# A nanobody interface on a bacterial HEPN domain-containing protein

The covered surface of the target, a bacterial HEPN domain-containing protein, comprised a largely nonpolar helical face bordered by a polar loop and a glutamate-rich edge. The binder was a 122-residue nanobody (VHH). All structures and binding effects were predicted from computer models rather than measured.

Target sequence: MSPDDPPLPGSPADWLRYARSDLALARATPPPGVLTEVLCFHAQQAAEKALKAVLVHHGRAVPRTHNLTTLPERLPETLALPPGLNAAKALSVYAVIARYPADIEPVSAEECQEALRLAEIVVHWAERVCASS

Starting nanobody sequence: QVQLVESGGGSVQPGESLRLSCQASGRNPGPNRMAWYRQAPGKQRELVARITLLRVPKYGDSAWGRFTISRDNTRNTVYLQMTSLNVEDTAVYYCNGLRISDGDDPELYLYWGRGTQVTVSS

Predicted complex (target, then binder):
Amino acid sequence: MSPDDPPLPGSPADWLRYARSDLALARATPPPGVLTEVLCFHAQQAAEKALKAVLVHHGRAVPRTHNLTTLPERLPETLALPPGLNAAKALSVYAVIARYPADIEPVSAEECQEALRLAEIVVHWAERVCASS
Amino acid sequence: QVQLVESGGGSVQPGESLRLSCQASGRNPGPNRMAWYRQAPGKQRELVARITLLRVPKYGDSAWGRFTISRDNTRNTVYLQMTSLNVEDTAVYYCNGLRISDGDDPELYLYWGRGTQVTVSS
């Protein structure tokens, strides 16, 4: 199998490929008209998919959830967790904010930078976990 | 159901300081965003400051350089340290919280406190 072939569908590597895609979009200089809320949504999606990659890597079922508060609880108890994984649960709100306009104040650039920082930590940790046997 | 309880309001002279507190009842983690708004008589309610669970603050124009928002996530409490107060800061200060519901497809809920009066007069 060539390293240029896409990963098998639903594999840990496939989940990570999608997580990295979300992260790349969230980091990019956005085109005119793209809201910060959308960037934060993709930061949340990157972390969600990274956690799901780790679940698949350990033979666990992948739940249909966008809520990061419960995903880490489904990880093996023996797995070393990254610093800040508990903080990454806070990203869950961005999965909700970006889906519906609401009468709430917009997400700030500073919030987005922190969301990106946490998403990067989770994605990089997941890459290390899924690279190990 | 989140209840927000403000405290620390009162009367002070210009140049003095006050510290407002707002405690959110309910389970940990607390609200995803907590904020202070204020409303003076005859004016629209305006954002003073807000802070996320990740402790990322944002300040309204009126707070610049004089007010500091902070958050204790173990107590689910937000604080507003107000310094160099002047008569234009006289208002009712309201705590506001934004929380997502538990579950796989969470929804947004907004909560308001009853407000606490801050009066700055000589």

Residues were numbered sequentially along each chain, without an antibody numbering scheme. Every change was made in the binder, and each design was derived from and compared with the reference, the best design up to that point.

## The helical face around target Ala90 and Val93

Computationally, the binder carrying p.Leu54Tyr/p.Ser101Arg bound far less favorably than the reference. In CDR2, Leu54 had rested against target Ala87, Ala90, Glu114 and Leu118, while Ser101 in CDR3 only grazed target Asn67. The variant could not be placed reliably. Crowding by either larger side chain was plausible, but their effects were not separated.

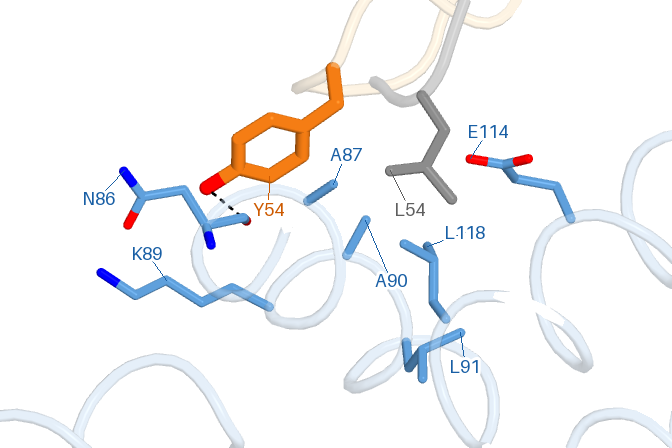
Close-up of p.Leu54Tyr near target Ala87, Ala90, Glu114 and Leu118, with the old side chain gray, the new one orange and target residues blue. Dashes in these pictures mark polar contacts in a single prediction; only those that persist from model to model count as bonds in the text.

For p.Leu53Lys/p.Ile100Trp, the prediction was a large loss in affinity. Leu53 in CDR2 had touched target Ala90, and Ile100 in CDR3 had covered target Ser92, Val93 and Val96. No dependable pose emerged, perhaps because this mostly nonpolar patch accommodated a charge or a bulky indole poorly.

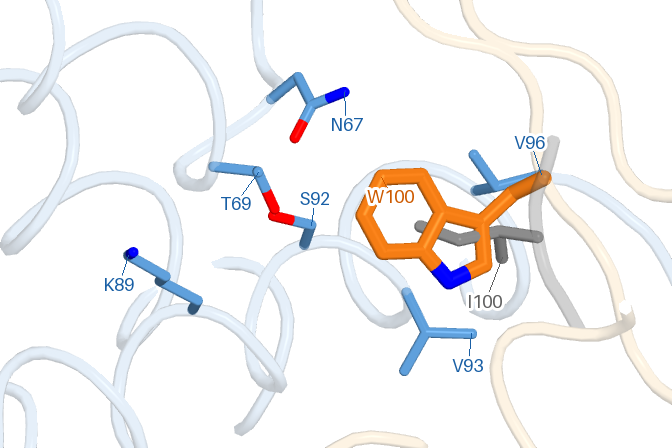
Close-up of p.Ile100Trp near target Ser92, Val93 and Val96.

Modelled binding strength for p.Leu54Lys was far lower than for the reference. This single change left the pose uncertain. Although target Glu114 offered an opposite charge, a long, charged side chain was presumably a poor replacement for leucine against target Ala87, Ala90 and Leu118.

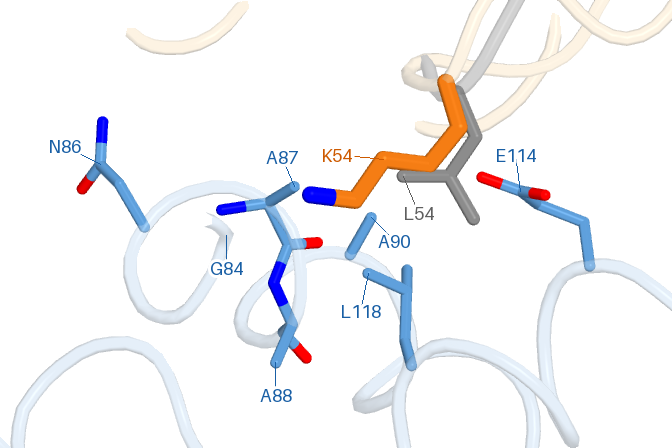
Close-up of p.Leu54Lys, laid onto the earlier design's pose, near target Ala87, Ala90, Glu114 and Leu118.

## The acidic edge and the CDR3 tip

The binder carrying p.Lys58Tyr was computed to bind comparably to the reference. Both side chains at this CDR2 position merely brushed target Ser108. Binder Tyr37 gained a hydrogen bond to target Glu105, and binder Leu108 reached target Ile104, but the reference was retained.

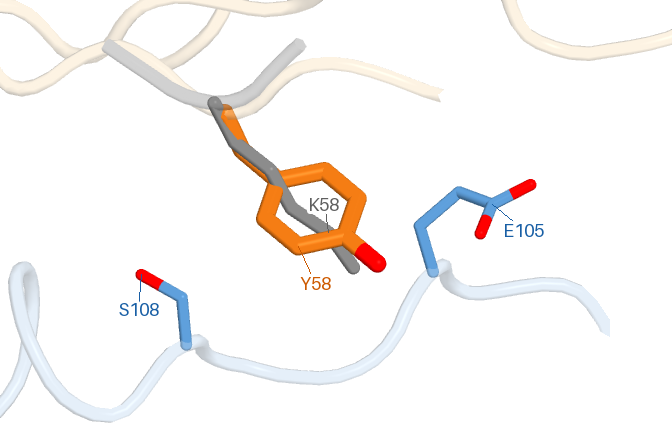
Close-up of p.Lys58Tyr near target Glu105 and Ser108.

The models read p.Arg50Lys/p.Leu108Ile as a probable loss in affinity. Arg50 in CDR2 had formed a salt bridge with target Glu111 and a hydrogen bond to the target Pro106 backbone, while Leu108 in CDR3 lay on target Val96 and Ile97. The variant had no reliable pose. Lysine may have failed to bridge both partners as a guanidinium group can, or isoleucine's branching may have disturbed the packing.

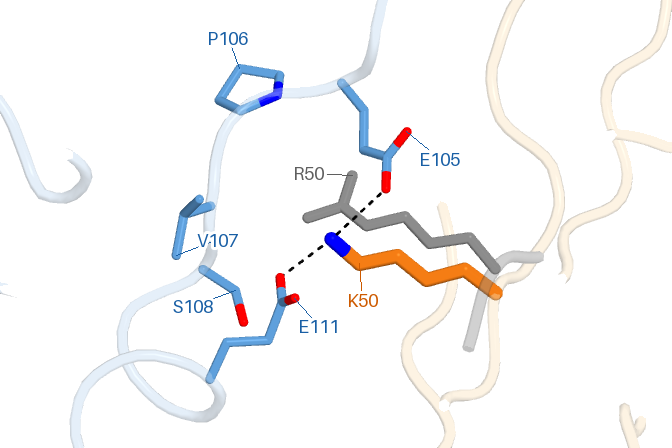
Close-up of p.Arg50Lys near target Pro106 and Glu111.

Predicted binding strength for p.Val56Ile/p.Pro106Leu was higher than for the reference. Ile56 in CDR2 kept valine's contacts with target Glu110, Glu111 and Glu114. In CDR3, Leu106 retained proline's partners, target Asn67 and Val96, and also reached His66 and Ser92. Fuller packing may have outweighed contacts lost elsewhere, including a backbone hydrogen bond between binder Asp104 and target His66. Both changes entered the reference.

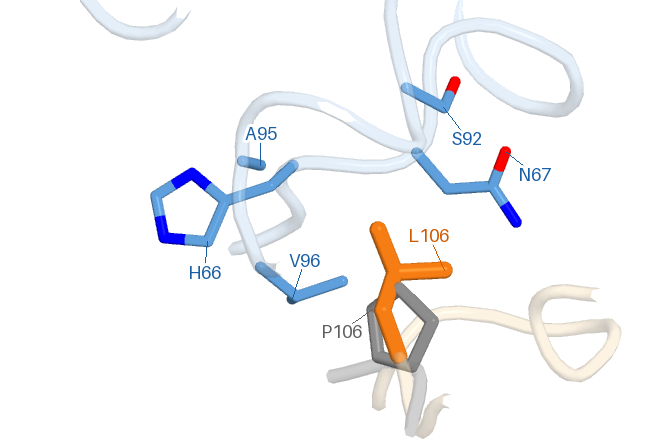
Close-up of p.Pro106Leu near target His66, Asn67, Ser92 and Val96.

## CDR1 and CDR2 beside target Ala87 and Glu114

Computationally, the binder carrying p.Arg33His/p.Leu53Tyr/p.Leu54Ser bound more favorably than the reference. Tyr53 lay against target Asn86 and Ala87, where Leu53 had by then held no steady contact. Ser54 exchanged leucine's packing against target Ala87 and Ala90 for a hydrogen bond to Glu114. In CDR1, His33 gave up arginine's salt bridge to target Glu111 and hydrogen bonds to the Glu105 and Pro106 backbone, while binder Tyr37 gained a hydrogen bond to Glu105. The new contacts apparently compensated, and all three changes were carried forward together.

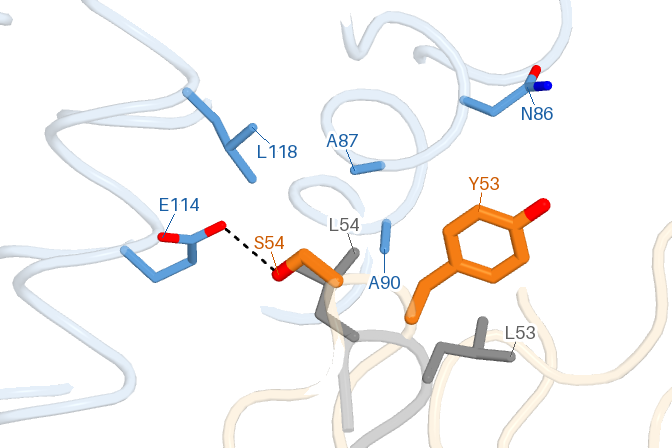
Close-up of p.Leu54Ser and p.Leu53Tyr near target Asn86, Ala87, Ala90 and Glu114.

For p.Ser54Lys, the predicted effect was a large drop in affinity. Serine's hydrogen bond to target Glu114 gave way to an uncertain pose. Lysine had now fared poorly in place of both leucine and serine, suggesting that its length or charge was ill suited here.

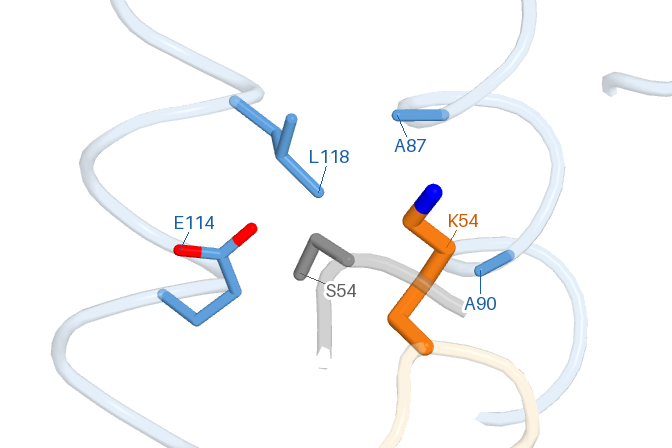
Close-up of p.Ser54Lys near target Ala87, Ala90, Glu114 and Leu118.

Modelled binding strength for p.Asn32Ala exceeded that of the reference. Both residues at this CDR1 position touched target Ala90, but binder Ile100 now also reached target Thr69 and Ala90, and binder Leu106 regained target Ser92. Binder Lys58 lost its hold on target Pro106 and Glu111. A small nonpolar side chain may have let CDR3 settle closer, and Ala32 joined the reference.

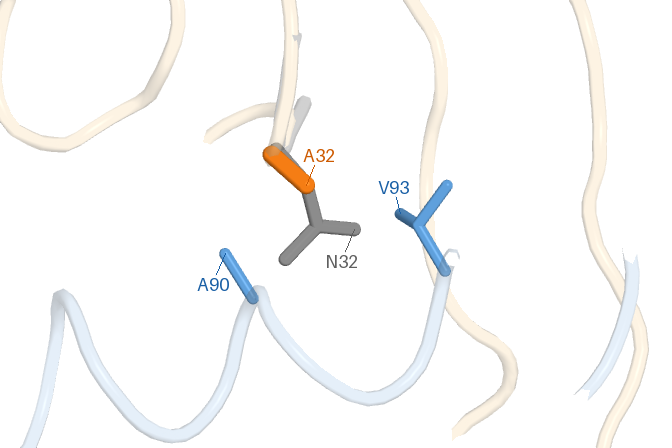
Close-up of p.Asn32Ala near target Ala90 and Val93.

The binder carrying p.Tyr53Lys/p.Ile56Val/p.Lys58Tyr was computed to bind much less favorably than the reference. Lys53 lost tyrosine's contacts with target Asn86 and Ala87 and scarcely reached Ala90. Val56 kept the same glutamate partners, and Tyr58 leaned on target Ser108. Since p.Lys58Tyr had earlier been neutral, loss of the ring at position 53 was the likeliest cause, though it was not isolated.

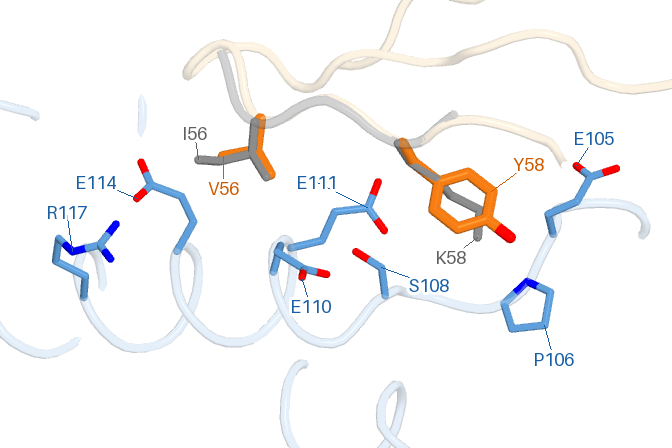
Close-up of p.Ile56Val and p.Lys58Tyr near target Ser108, Glu110, Glu111 and Glu114.

## The polar loop and adjoining helices

The prediction for p.Asp102Ser was probably no real difference in affinity. In CDR3, Asp102 had only skimmed target Asn67, Thr69 and Thr70, and serine was similarly peripheral. The charge appeared dispensable, and the reference stood.

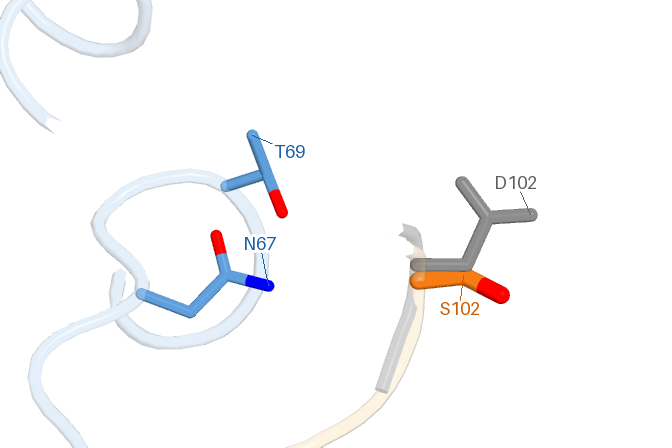
Close-up of p.Asp102Ser near target Asn67 and Thr69.

Predicted binding strength for p.Ser54Lys, now alongside Ala32, was far below that of the reference. This time lysine could be placed, against target Ala87 and Glu114, but it lost serine's hydrogen bond and formed no salt bridge. Proximity to an opposite charge evidently did not suffice.

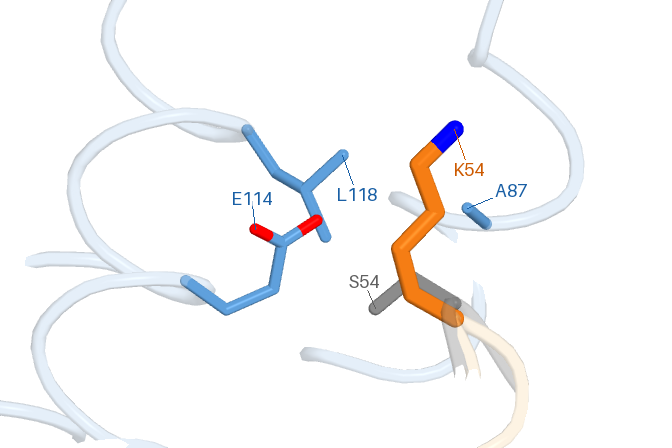
Close-up of p.Ser54Lys near target Ala87, Glu114 and Leu118.

Computationally, the binder carrying p.Pro31Leu/p.Asp104Leu bound about as well as the reference. Position 31 in CDR1 made no steady contact with either residue. In CDR3, Leu104 lost aspartate's hydrogen bond to target Thr70 and salt bridge to Arg74, but kept the backbone hydrogen bond to Thr65 and added contact with Pro63. Neither change was adopted.

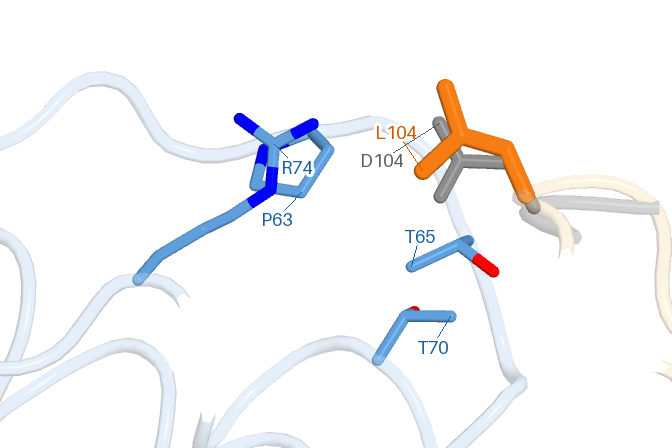
Close-up of p.Asp104Leu near target Pro63, Thr65, Thr70 and Arg74.

The models read p.Tyr53Phe/p.Ile100Phe as a likely loss in affinity. Phe53 preserved the contacts with target Asn86 and Ala87. Phe100 still covered target Ala90, Ser92 and Val93 but lost Thr69, as did the backbone of binder Ser101. A rigid ring may have fitted less well than isoleucine, although a role for the missing tyrosine hydroxyl could not be excluded.

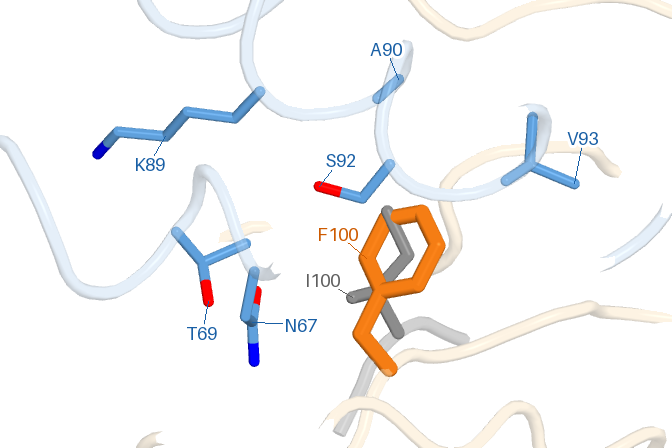
Close-up of p.Ile100Phe near target Thr69, Ala90, Ser92 and Val93.

Modelled binding strength for p.Ser54Asn/p.Leu98Gln fell far below that of the reference. Asn54 hydrogen-bonded to the target Ala87 backbone instead of Glu114, and Gln98 in CDR3 left target Val93 for Ile104. Binder Ile100 lost target Thr69 and Ala90, and binder Ser101 lost its bond to Thr69. Either change could have shifted CDR3 on the helical face.

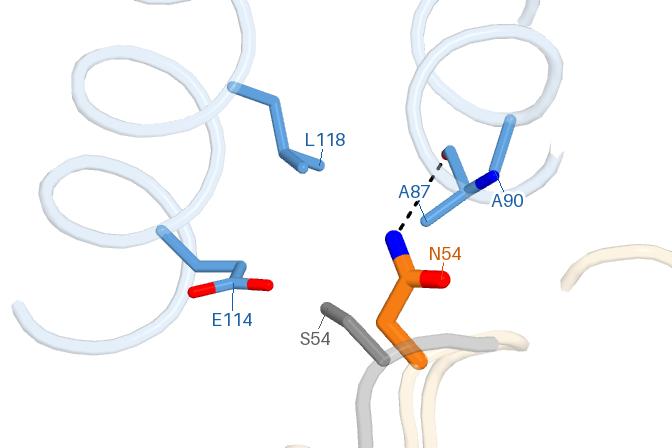
Close-up of p.Ser54Asn near target Ala87, Ala90 and Glu114.

The binder carrying p.Asp104Leu alone was computed to bind on a par with the reference and was not adopted. Leucine again traded the polar links to target Thr70 and Arg74 for contact with Pro63, keeping the backbone bond to Thr65. Binder Ser101 lost its bond to target Thr69, so that loss alone seemed unlikely to explain the two preceding outcomes.

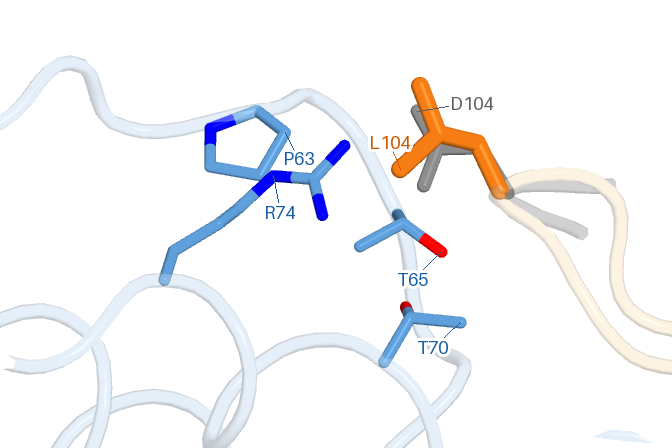
Close-up of p.Asp104Leu near target Pro63, Thr65, Thr70 and Arg74.

For p.Asp104Asn, affinity was predicted to be essentially unchanged. Asparagine held target Thr65 but neither Thr70 nor Arg74, and the bond from binder Ser101 to target Thr69 again disappeared. With no Pro63 contact to compensate, this suggested that the salt bridge contributed little. Asp104 was retained.

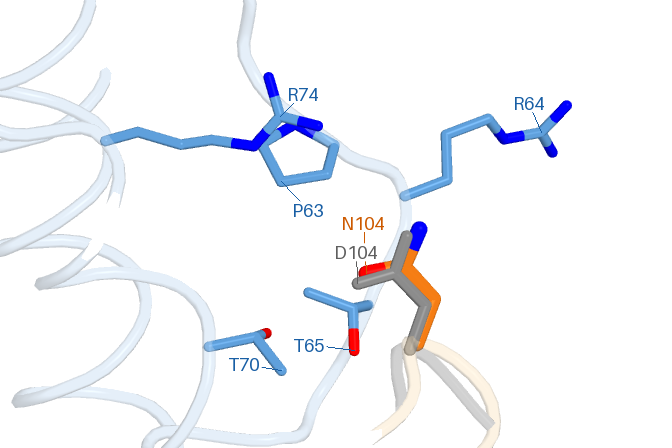
Close-up of p.Asp104Asn near target Thr65, Thr70 and Arg74.

Predicted binding strength for p.Leu98Val was level with the reference, which was kept. The shorter valine only grazed target Val93, against which leucine had packed. Binder Lys58 gained a hydrogen bond to the target Pro106 backbone, while binder Asp104 lost one to target Thr70. A smaller nonpolar residue thus appeared tolerable.

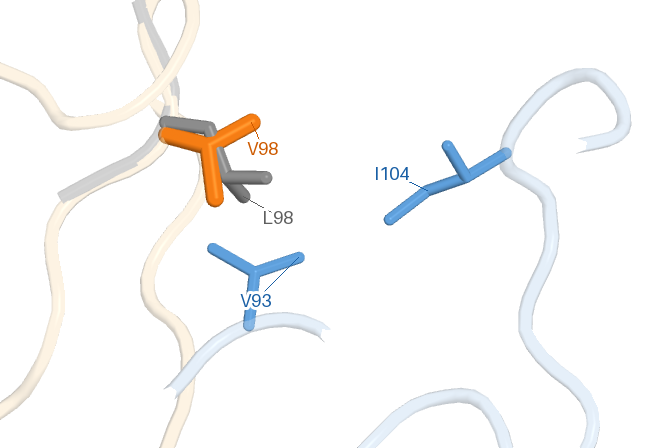
Close-up of p.Leu98Val near target Val93 and Ile104.

## The interface as a whole

The best design carried p.Asn32Ala/p.Arg33His/p.Leu53Tyr/p.Leu54Ser/p.Val56Ile/p.Pro106Leu. It was predicted to bind far better than the starting nanobody, with a confidently modelled interface.

Final nanobody sequence: QVQLVESGGGSVQPGESLRLSCQASGRNPGPAHMAWYRQAPGKQRELVARITYSRIPKYGDSAWGRFTISRDNTRNTVYLQMTSLNVEDTAVYYCNGLRISDGDDLELYLYWGRGTQVTVSS

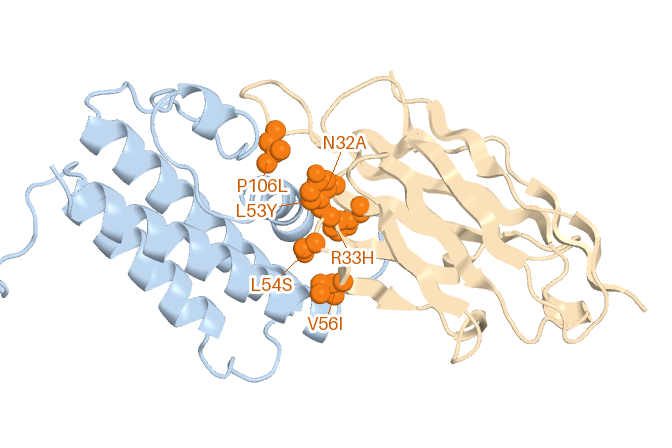
The whole final complex, with the target pale blue, the binder pale orange and side chains that differ from the start shown as orange spheres.

On the helical face around target Ala90, Ser92, Val93 and Val96, the predictions favored a small residue at binder position 32 and aliphatic side chains at 98, 100, 106 and 108. Beside it, they favored binder Tyr53 against target Asn86 and Ala87, and a short hydrogen-bonding residue, Ser54, facing target Glu114. Along the acidic edge, the preferred design used binder Arg50 for target Glu111 and the nearby backbone, Tyr37 for target Glu105, and Ile56 against the glutamate side chains. At the polar loop, CDR3 backbone bonds to target Thr65 and Asn67 seemed more important than charge at binder positions 102 or 104.

The predictions argued most clearly against lysine at binder position 54. Lysine at 50 or 53, tyrosine or asparagine at 54, glutamine at 98, aromatic residues at 100, arginine at 101 and isoleucine at 108 also warranted caution, although each appeared only in combination with other changes.